# Tuning a helical minibinder against OorD

The target was OorD, a subunit of 2-oxoglutarate-acceptor oxidoreductase from Bacillota.

Target sequence, possibly a single domain: MHLEAGFAASYRTISINTALCKGCGICAALCPGALRMTGSGKAAVSDQSLCTGCRNCENHCPDYAIFIKVA

Starting minibinder, 91 residues long: SSSGPSFGLLLKAFKNYSPSSLYDYIVKLKKKMKKFAKDATPEEKKKQKATAKDLLKAIQYLIKNNDDFKDELDDLEEALDDMKEILKELD

The site on the target combined a hydrophobic patch (Cys24, Ile26, Ala29 and Leu30) with a more polar helix and loop running from Asn56 to Tyr64. The binder's first helix lay against the patch, while its second and third mainly met the polar stretch.

All structures and binding outcomes here were computed predictions, not measurements. Each mutant was built on the best design so far, called the current lead, and only improvements were carried forward.

## 1. Ala13Ser/Lys47Arg

The binder's Ala13, in helix 1, rested on target Ile26, while Lys47, in helix 3, grazed target Asn56. Ala13Ser/Lys47Arg was predicted to leave binding about as tight as before, so the starting design stayed the lead.

Ser13 hydrogen-bonded to the backbone of target Cys24 and Gly25, and Arg47 lay against target Cys54 and Asn56. The new polar contacts may only have repaid the cost of taking those groups out of water.

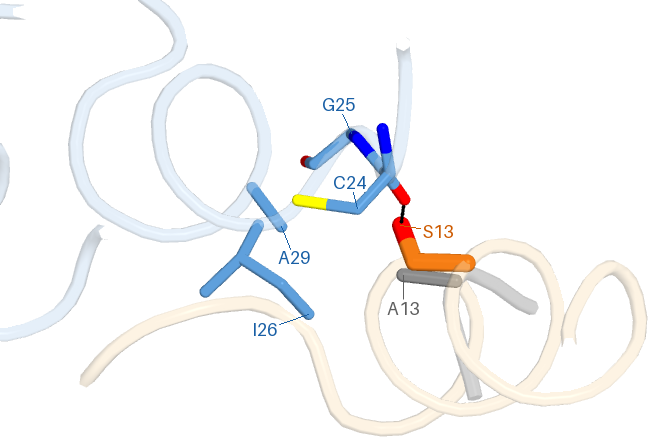
Ala13Ser, with the old side chain gray, the new one orange, and target Cys24, Gly25, Ile26 and Ala29 blue. Here and below, any dashes link polar atoms that lie close in one sampled model; only those that persist from model to model count as bonds in the text.

## 2. Phe14Met/Thr51Ile

Phe14, in the binder's first helix, touched target Ile26. Thr51, in its third, sat against target Leu30, Asn56 and His60, hydrogen-bonding to Asn56. Set against the current lead, Phe14Met/Thr51Ile underperformed in the prediction.

No reliable binding arrangement emerged. Isoleucine replaces threonine's hydroxyl with extra hydrocarbon, and methionine gives up a rigid ring, so either substitution could have been responsible.

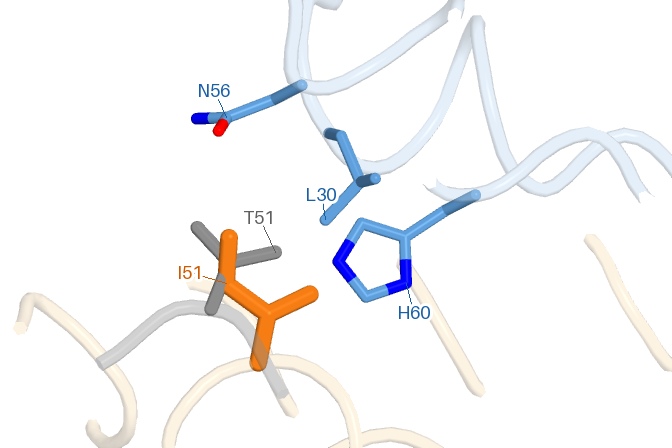
Thr51Ile, shown with target Leu30, Asn56 and His60.

## 3. Tyr17Met

Tyr17 lay in the loop after the binder's first helix, touching target Cys24. After Tyr17Met, the binder was predicted to hold the target more tightly, and this mutant became the current lead.

Met17 contacted target Ile26 instead. Binder Ser6 gained a backbone hydrogen bond with target Ala29, and Leu10 reached target Leu30, although helix 2 lost some contacts. A flexible hydrophobic chain may have let helix 1 settle more comfortably than the ring had.

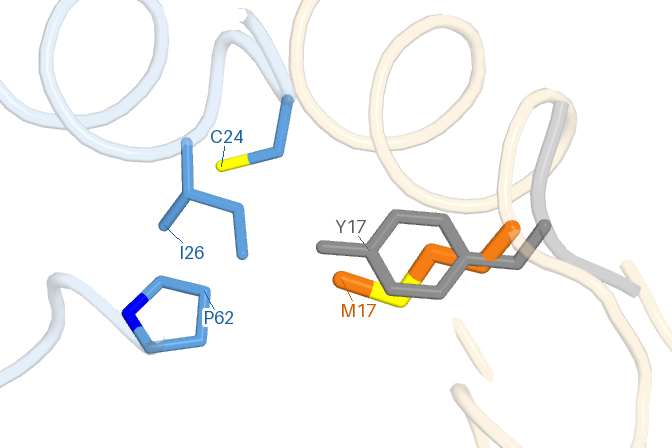
Tyr17Met beside target Cys24, Ile26 and Pro62.

## 4. Leu29Met

The binder's Leu29, in helix 2, now only brushed target His60. Leu29Met was expected to leave the binder binding more tightly, and it joined Met17 in the current lead.

Met29 lay against both His60 and Pro62 of the target, probably because its unbranched chain reached farther. The binder also shifted: Ser6 and Leu9 left target Ala29, the former hydrogen-bonding to target Asn56 and the latter meeting target Leu30, while Leu10 reached target His60.

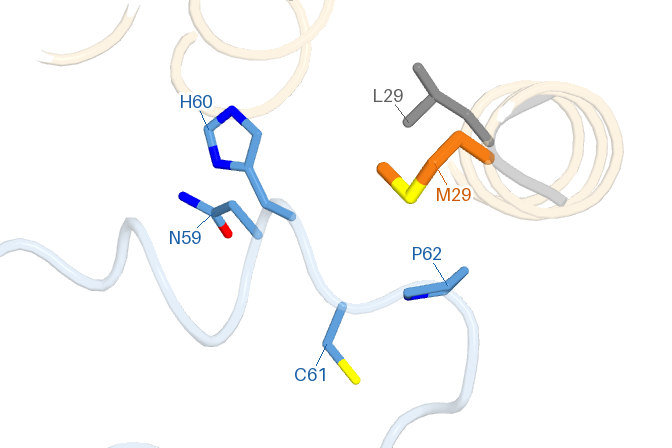
Leu29Met with target Asn59, His60, Cys61 and Pro62, the old binder overlaid on the new pose.

## 5. Phe14Leu

This mutant changed only binder Phe14, the ring resting on target Ile26. In predicted standing, Phe14Leu matched the current lead and was not kept.

Leu14 hardly reached Ile26. Elsewhere, binder Gln48 gained a hydrogen bond to the backbone of target Asn59, and Ser6 lost its bond to target Asn56. The ring seemed dispensable when another sizeable hydrophobic group replaced it.

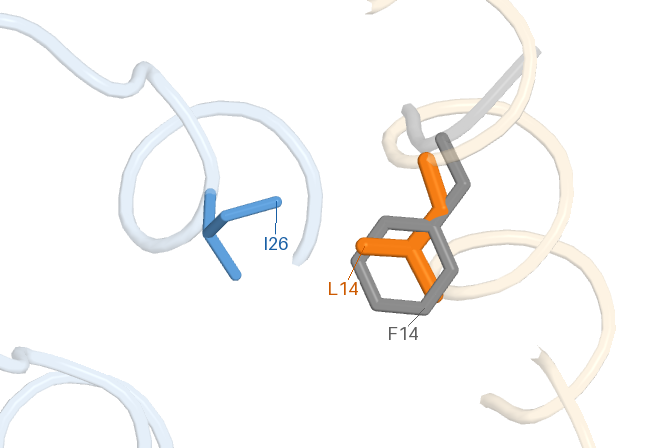
Phe14Leu next to target Ile26.

## 6. Tyr25Met

Tyr25, in the binder's second helix, spanned target Cys24, Ile26 and Pro62 and hydrogen-bonded to the backbone of target His60. After Tyr25Met, the modelled grip was about as tight as the current lead's, and tyrosine stayed.

Met25 kept the Ile26 and Pro62 contacts, while the binder shifted helix 1 toward target Ala29 and Pro32. Hydrophobic coverage apparently mattered more here than the hydrogen bond.

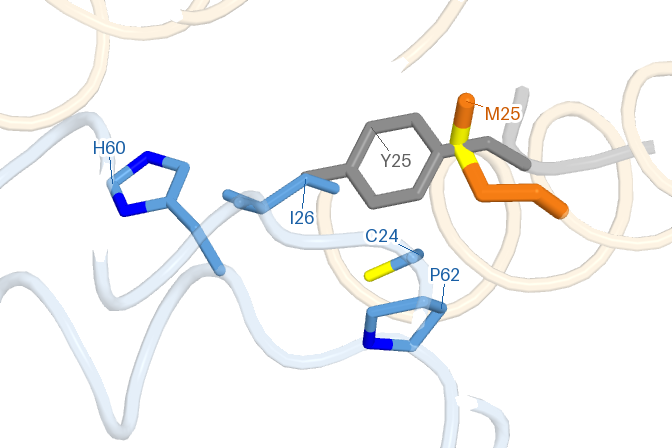
Tyr25Met among target Cys24, Ile26, His60 and Pro62.

## 7. Leu10Lys

Binder Leu10, in helix 1, nestled against target Leu30 and His60. Leu10Lys was predicted to leave the binder attached less tightly.

Lys10 still touched Leu30 but no longer His60, and binder Ser6 lost its hydrogen bond to target Asn56. Lysine's hydrocarbon stem can partly imitate leucine, but its charged tip was probably costly beside this hydrophobic patch.

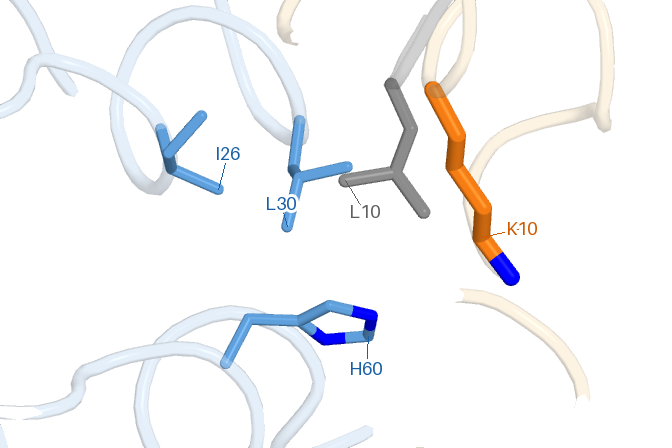
Leu10Lys with target Ile26, Leu30 and His60.

## 8. Phe14Gly/Lys28Tyr

Binder Phe14 touched target Ile26, while Lys28, in helix 2, lay along target Pro62 and formed a salt bridge with target Asp63. Compared with the current lead, Phe14Gly/Lys28Tyr underperformed by a wide predicted margin.

The binder sat in a different pose. Gly14 made no consistent contact, whereas Tyr28 touched target Asn59 through Pro62 and Tyr64, hydrogen-bonding to the Asn59 backbone. Glycine removes hydrophobic surface and tends to destabilize helices, but the salt bridge had gone too, and this pair alone could not separate the effects.

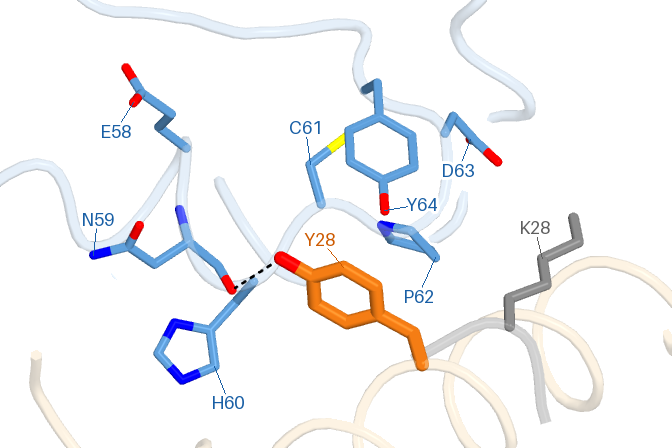
Lys28Tyr beside the target stretch from Glu58 to Tyr64.

## 9. Met17Phe

In the current lead, the binder's loop residue Met17 only skimmed target Ile26. After Met17Phe, the binder was computed to hold on more loosely.

Phe17 touched target Cys24 and Ile26, and the binder shifted, separating Leu9 from target Leu30 and Leu10 from target His60. Mutant 6 had tolerated a similar shift, so these contacts did not fully explain the loss. Still, both aromatic residues tried here trailed methionine, suggesting that a stiff ring fitted poorly.

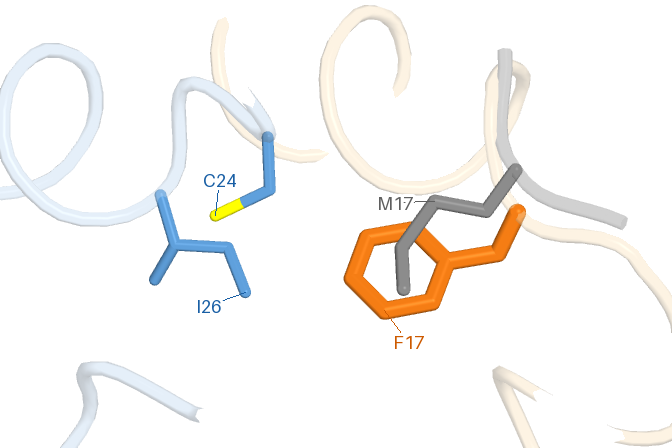
Met17Phe with target Cys24 and Ile26, the old binder overlaid on the new pose.

## 10. Lys28Tyr

Binder Lys28, the partner of target Pro62 and Asp63, was now changed alone. By prediction, Lys28Tyr left binding about as tight, and the lead stood.

As the binder shifted, Tyr28 spread over target Asn59 through Pro62 and Tyr64, hydrogen-bonding to the backbone of Asn59 and Cys61. Those contacts plausibly offset the lost salt bridge. This pointed to Phe14Gly, alone or in combination with the tyrosine, as the problem in mutant 8.

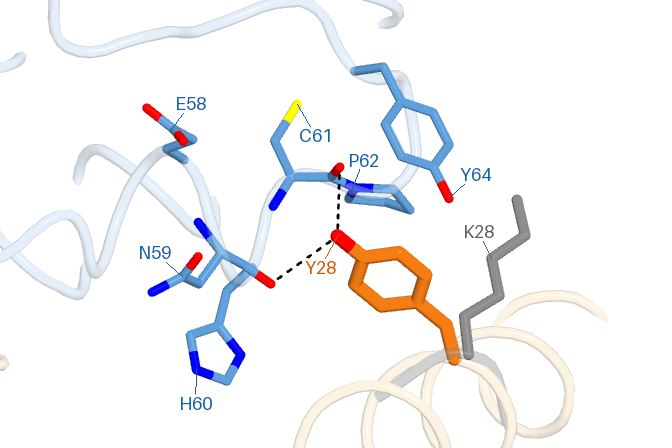
Lys28Tyr with target Glu58 through Pro62 and Tyr64, the old binder overlaid on the new pose.

## 11. Tyr25Glu

This substitution returned to binder Tyr25, which linked target Cys24 and Ile26 with His60 and Pro62. In the predicted ranking, Tyr25Glu fell far below the current lead.

The binder could not be placed with confidence. Since methionine had been tolerated, losing the ring was an unlikely explanation. More probably, burying a carboxylate against hydrophobic side chains cost too much.

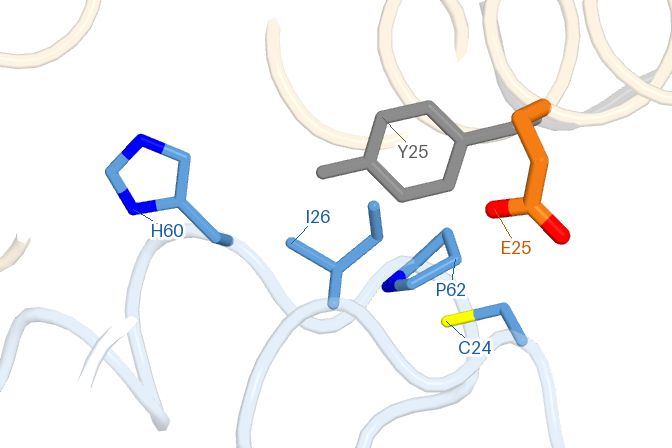
Tyr25Glu overlaid on the earlier design's pose, with target Cys24, Ile26, His60 and Pro62.

## 12. Tyr25Met/Lys32Trp

Binder Tyr25 bridged the two halves of the site. Two turns along helix 2, Lys32 hydrogen-bonded to the backbone of target Glu58 and Cys61 and leaned on target Tyr64. After Tyr25Met/Lys32Trp, the predicted hold was far looser than the current lead's.

No convincing complex emerged. Tyr25Met alone had been neutral, so suspicion fell on Lys32Trp. Lysine's slim ammonium tip can donate hydrogen bonds to several backbone carbonyls at once, an arrangement that bulky tryptophan probably could not reproduce.

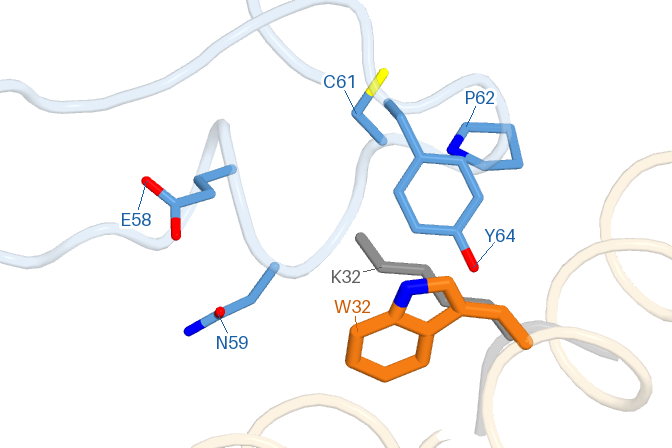
Lys32Trp overlaid on the earlier design's pose, with target Glu58, Asn59, Cys61, Pro62 and Tyr64.

## 13. Lys47Ser

The binder's Lys47, in helix 3, sat near another positive charge, target Arg55. Lys47Ser was expected to leave the binder bound about as tightly, and was not adopted.

Ser47 removed the like-charge pairing and hydrogen-bonded to target Asn59. Neither change brought a clear benefit, perhaps because water already screened the charges and competed for the bond.

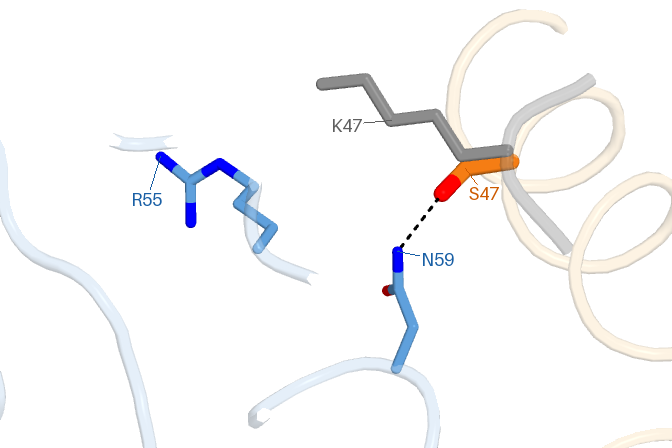
Lys47Ser near target Arg55 and Asn59.

## 14. Lys47Asp

Here binder Lys47, still close to target Arg55, had its charge reversed. Against the current lead, Lys47Asp came out about level in the prediction, and lysine remained.

Asp47 made only glancing contact with target Arg55 and Asn59, with no salt bridge. Positive, neutral and negative residues had now fared alike, suggesting that this position contributed little.

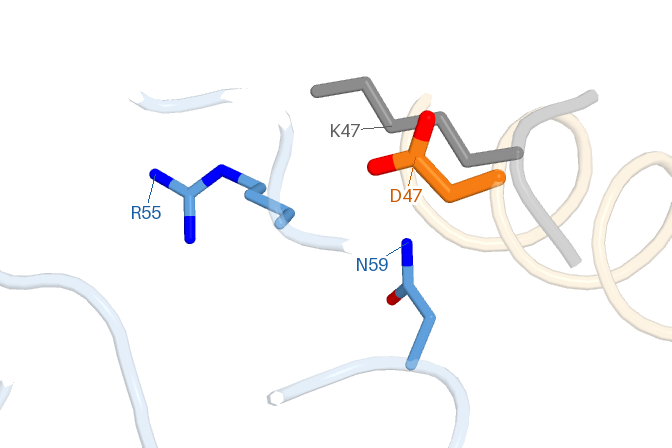
Lys47Asp near target Arg55 and Asn59.

## 15. Leu9Ala

Binder Leu9, in helix 1, pressed against target Leu30. After Leu9Ala, the binder was modelled as holding the target far more loosely than the current lead did.

Ala9 touched target Ala29 instead. Among other rearrangements, binder Leu10 lost target His60 and binder Tyr25 lost target Cys24. Alanine suits helices, so the likelier cause was the loss of hydrophobic bulk that had helped seat helix 1.

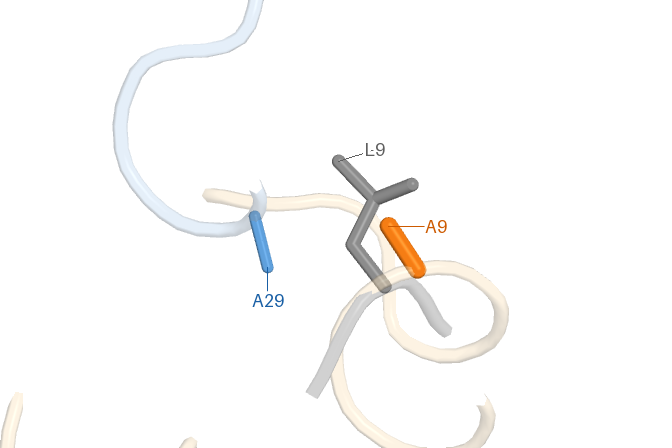
Leu9Ala with target Ala29, the old binder overlaid on the new pose.

## 16. Lys28Arg/Thr51Ala

Binder Lys28 touched target Pro62 and paired with Asp63, while binder Thr51 rested on target Asn59 and His60. Lys28Arg/Thr51Ala was predicted to leave the binder binding far more tightly, and both substitutions entered the current lead.

Arg28 kept the salt bridge and lay against target Lys22, Pro62 and Asp63. Ala51 retained threonine's partners. Binder Lys32 also reached target Pro62, and Gln48 hydrogen-bonded to the backbone of target Asn59, though Ser6 lost its bond to target Asn56. Arginine's broad tip and alanine's small size and helix preference could each have helped, but neither was tested alone.

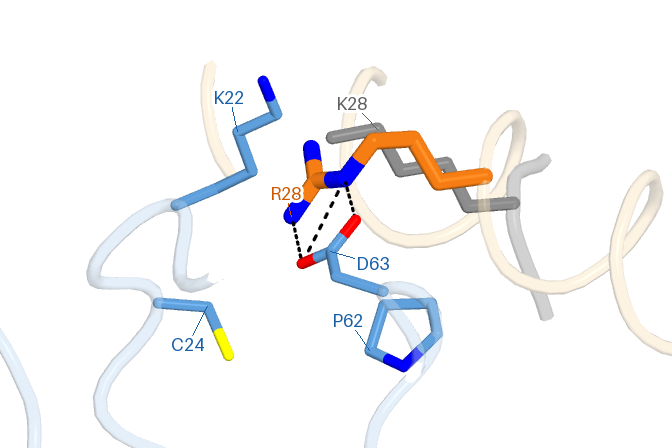
Lys28Arg with target Lys22, Cys24, Pro62 and Asp63.

## 17. Ala51Asp

The binder's Ala51 tucked against target Asn59 and His60. Ranked against the current lead, Ala51Asp underperformed in the prediction.

Asp51 hydrogen-bonded to Asn59 and still touched His60, but binder Gln48 lost its bond to the Asn59 backbone. The exchange probably did not pay for confining a charge or for aspartate's weak helix preference.

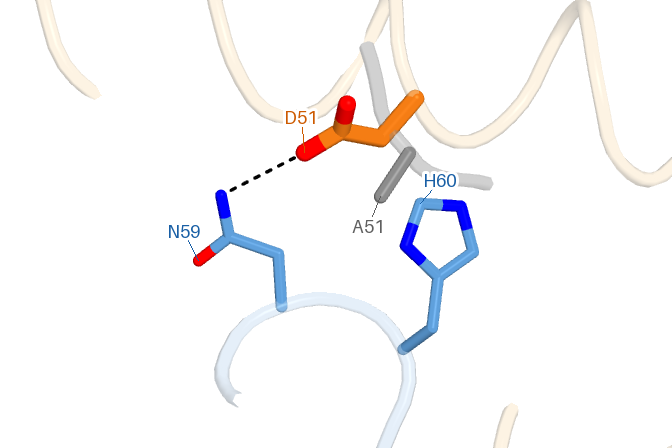
Ala51Asp against target Asn59 and His60.

## The resulting design

The best design was mutant 16, carrying Tyr17Met/Lys28Arg/Leu29Met/Thr51Ala. It was predicted to bind far better than the starting design, with a confidently modelled interface.

Final sequence: SSSGPSFGLLLKAFKNMSPSSLYDYIVRMKKKMKKFAKDATPEEKKKQKAAAKDLLKAIQYLIKNNDDFKDELDDLEEALDDMKEILKELD

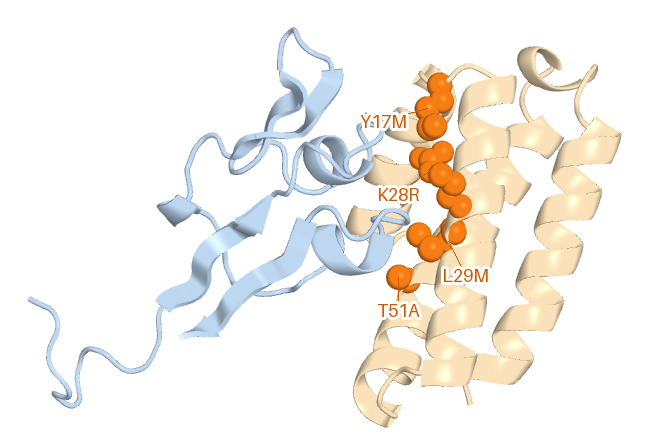
The final complex, with the target pale blue, the binder pale orange and the side chains that differ from the start as orange spheres.

## What OorD wanted from a binder

The predictions favored hydrophobic bulk over the target's Ile26 and Leu30: leucine at binder positions 9 and 10, and phenylalanine or leucine at 14. In the binder's loop, they preferred flexible methionine to an aromatic ring at 17.

On the binder's second helix, they favored tyrosine or methionine at 25 to span target Ile26 and Pro62, methionine at 29 to reach target His60 and Pro62, and lysine at 32 to bond with the target backbone. Arginine at 28, facing target Asp63, did best together with a small alanine at 51 in helix 3. Position 47 tolerated every residue tried.

The predictions argued against charge at binder positions 10, 25 and 51, and against shrinking Leu9. Glycine at 14 and tryptophan at 32 also looked costly, though each was tested only in a pair. Overall, they favored well-fitted hydrophobic contacts, while an added hydrogen bond was no guarantee of improvement.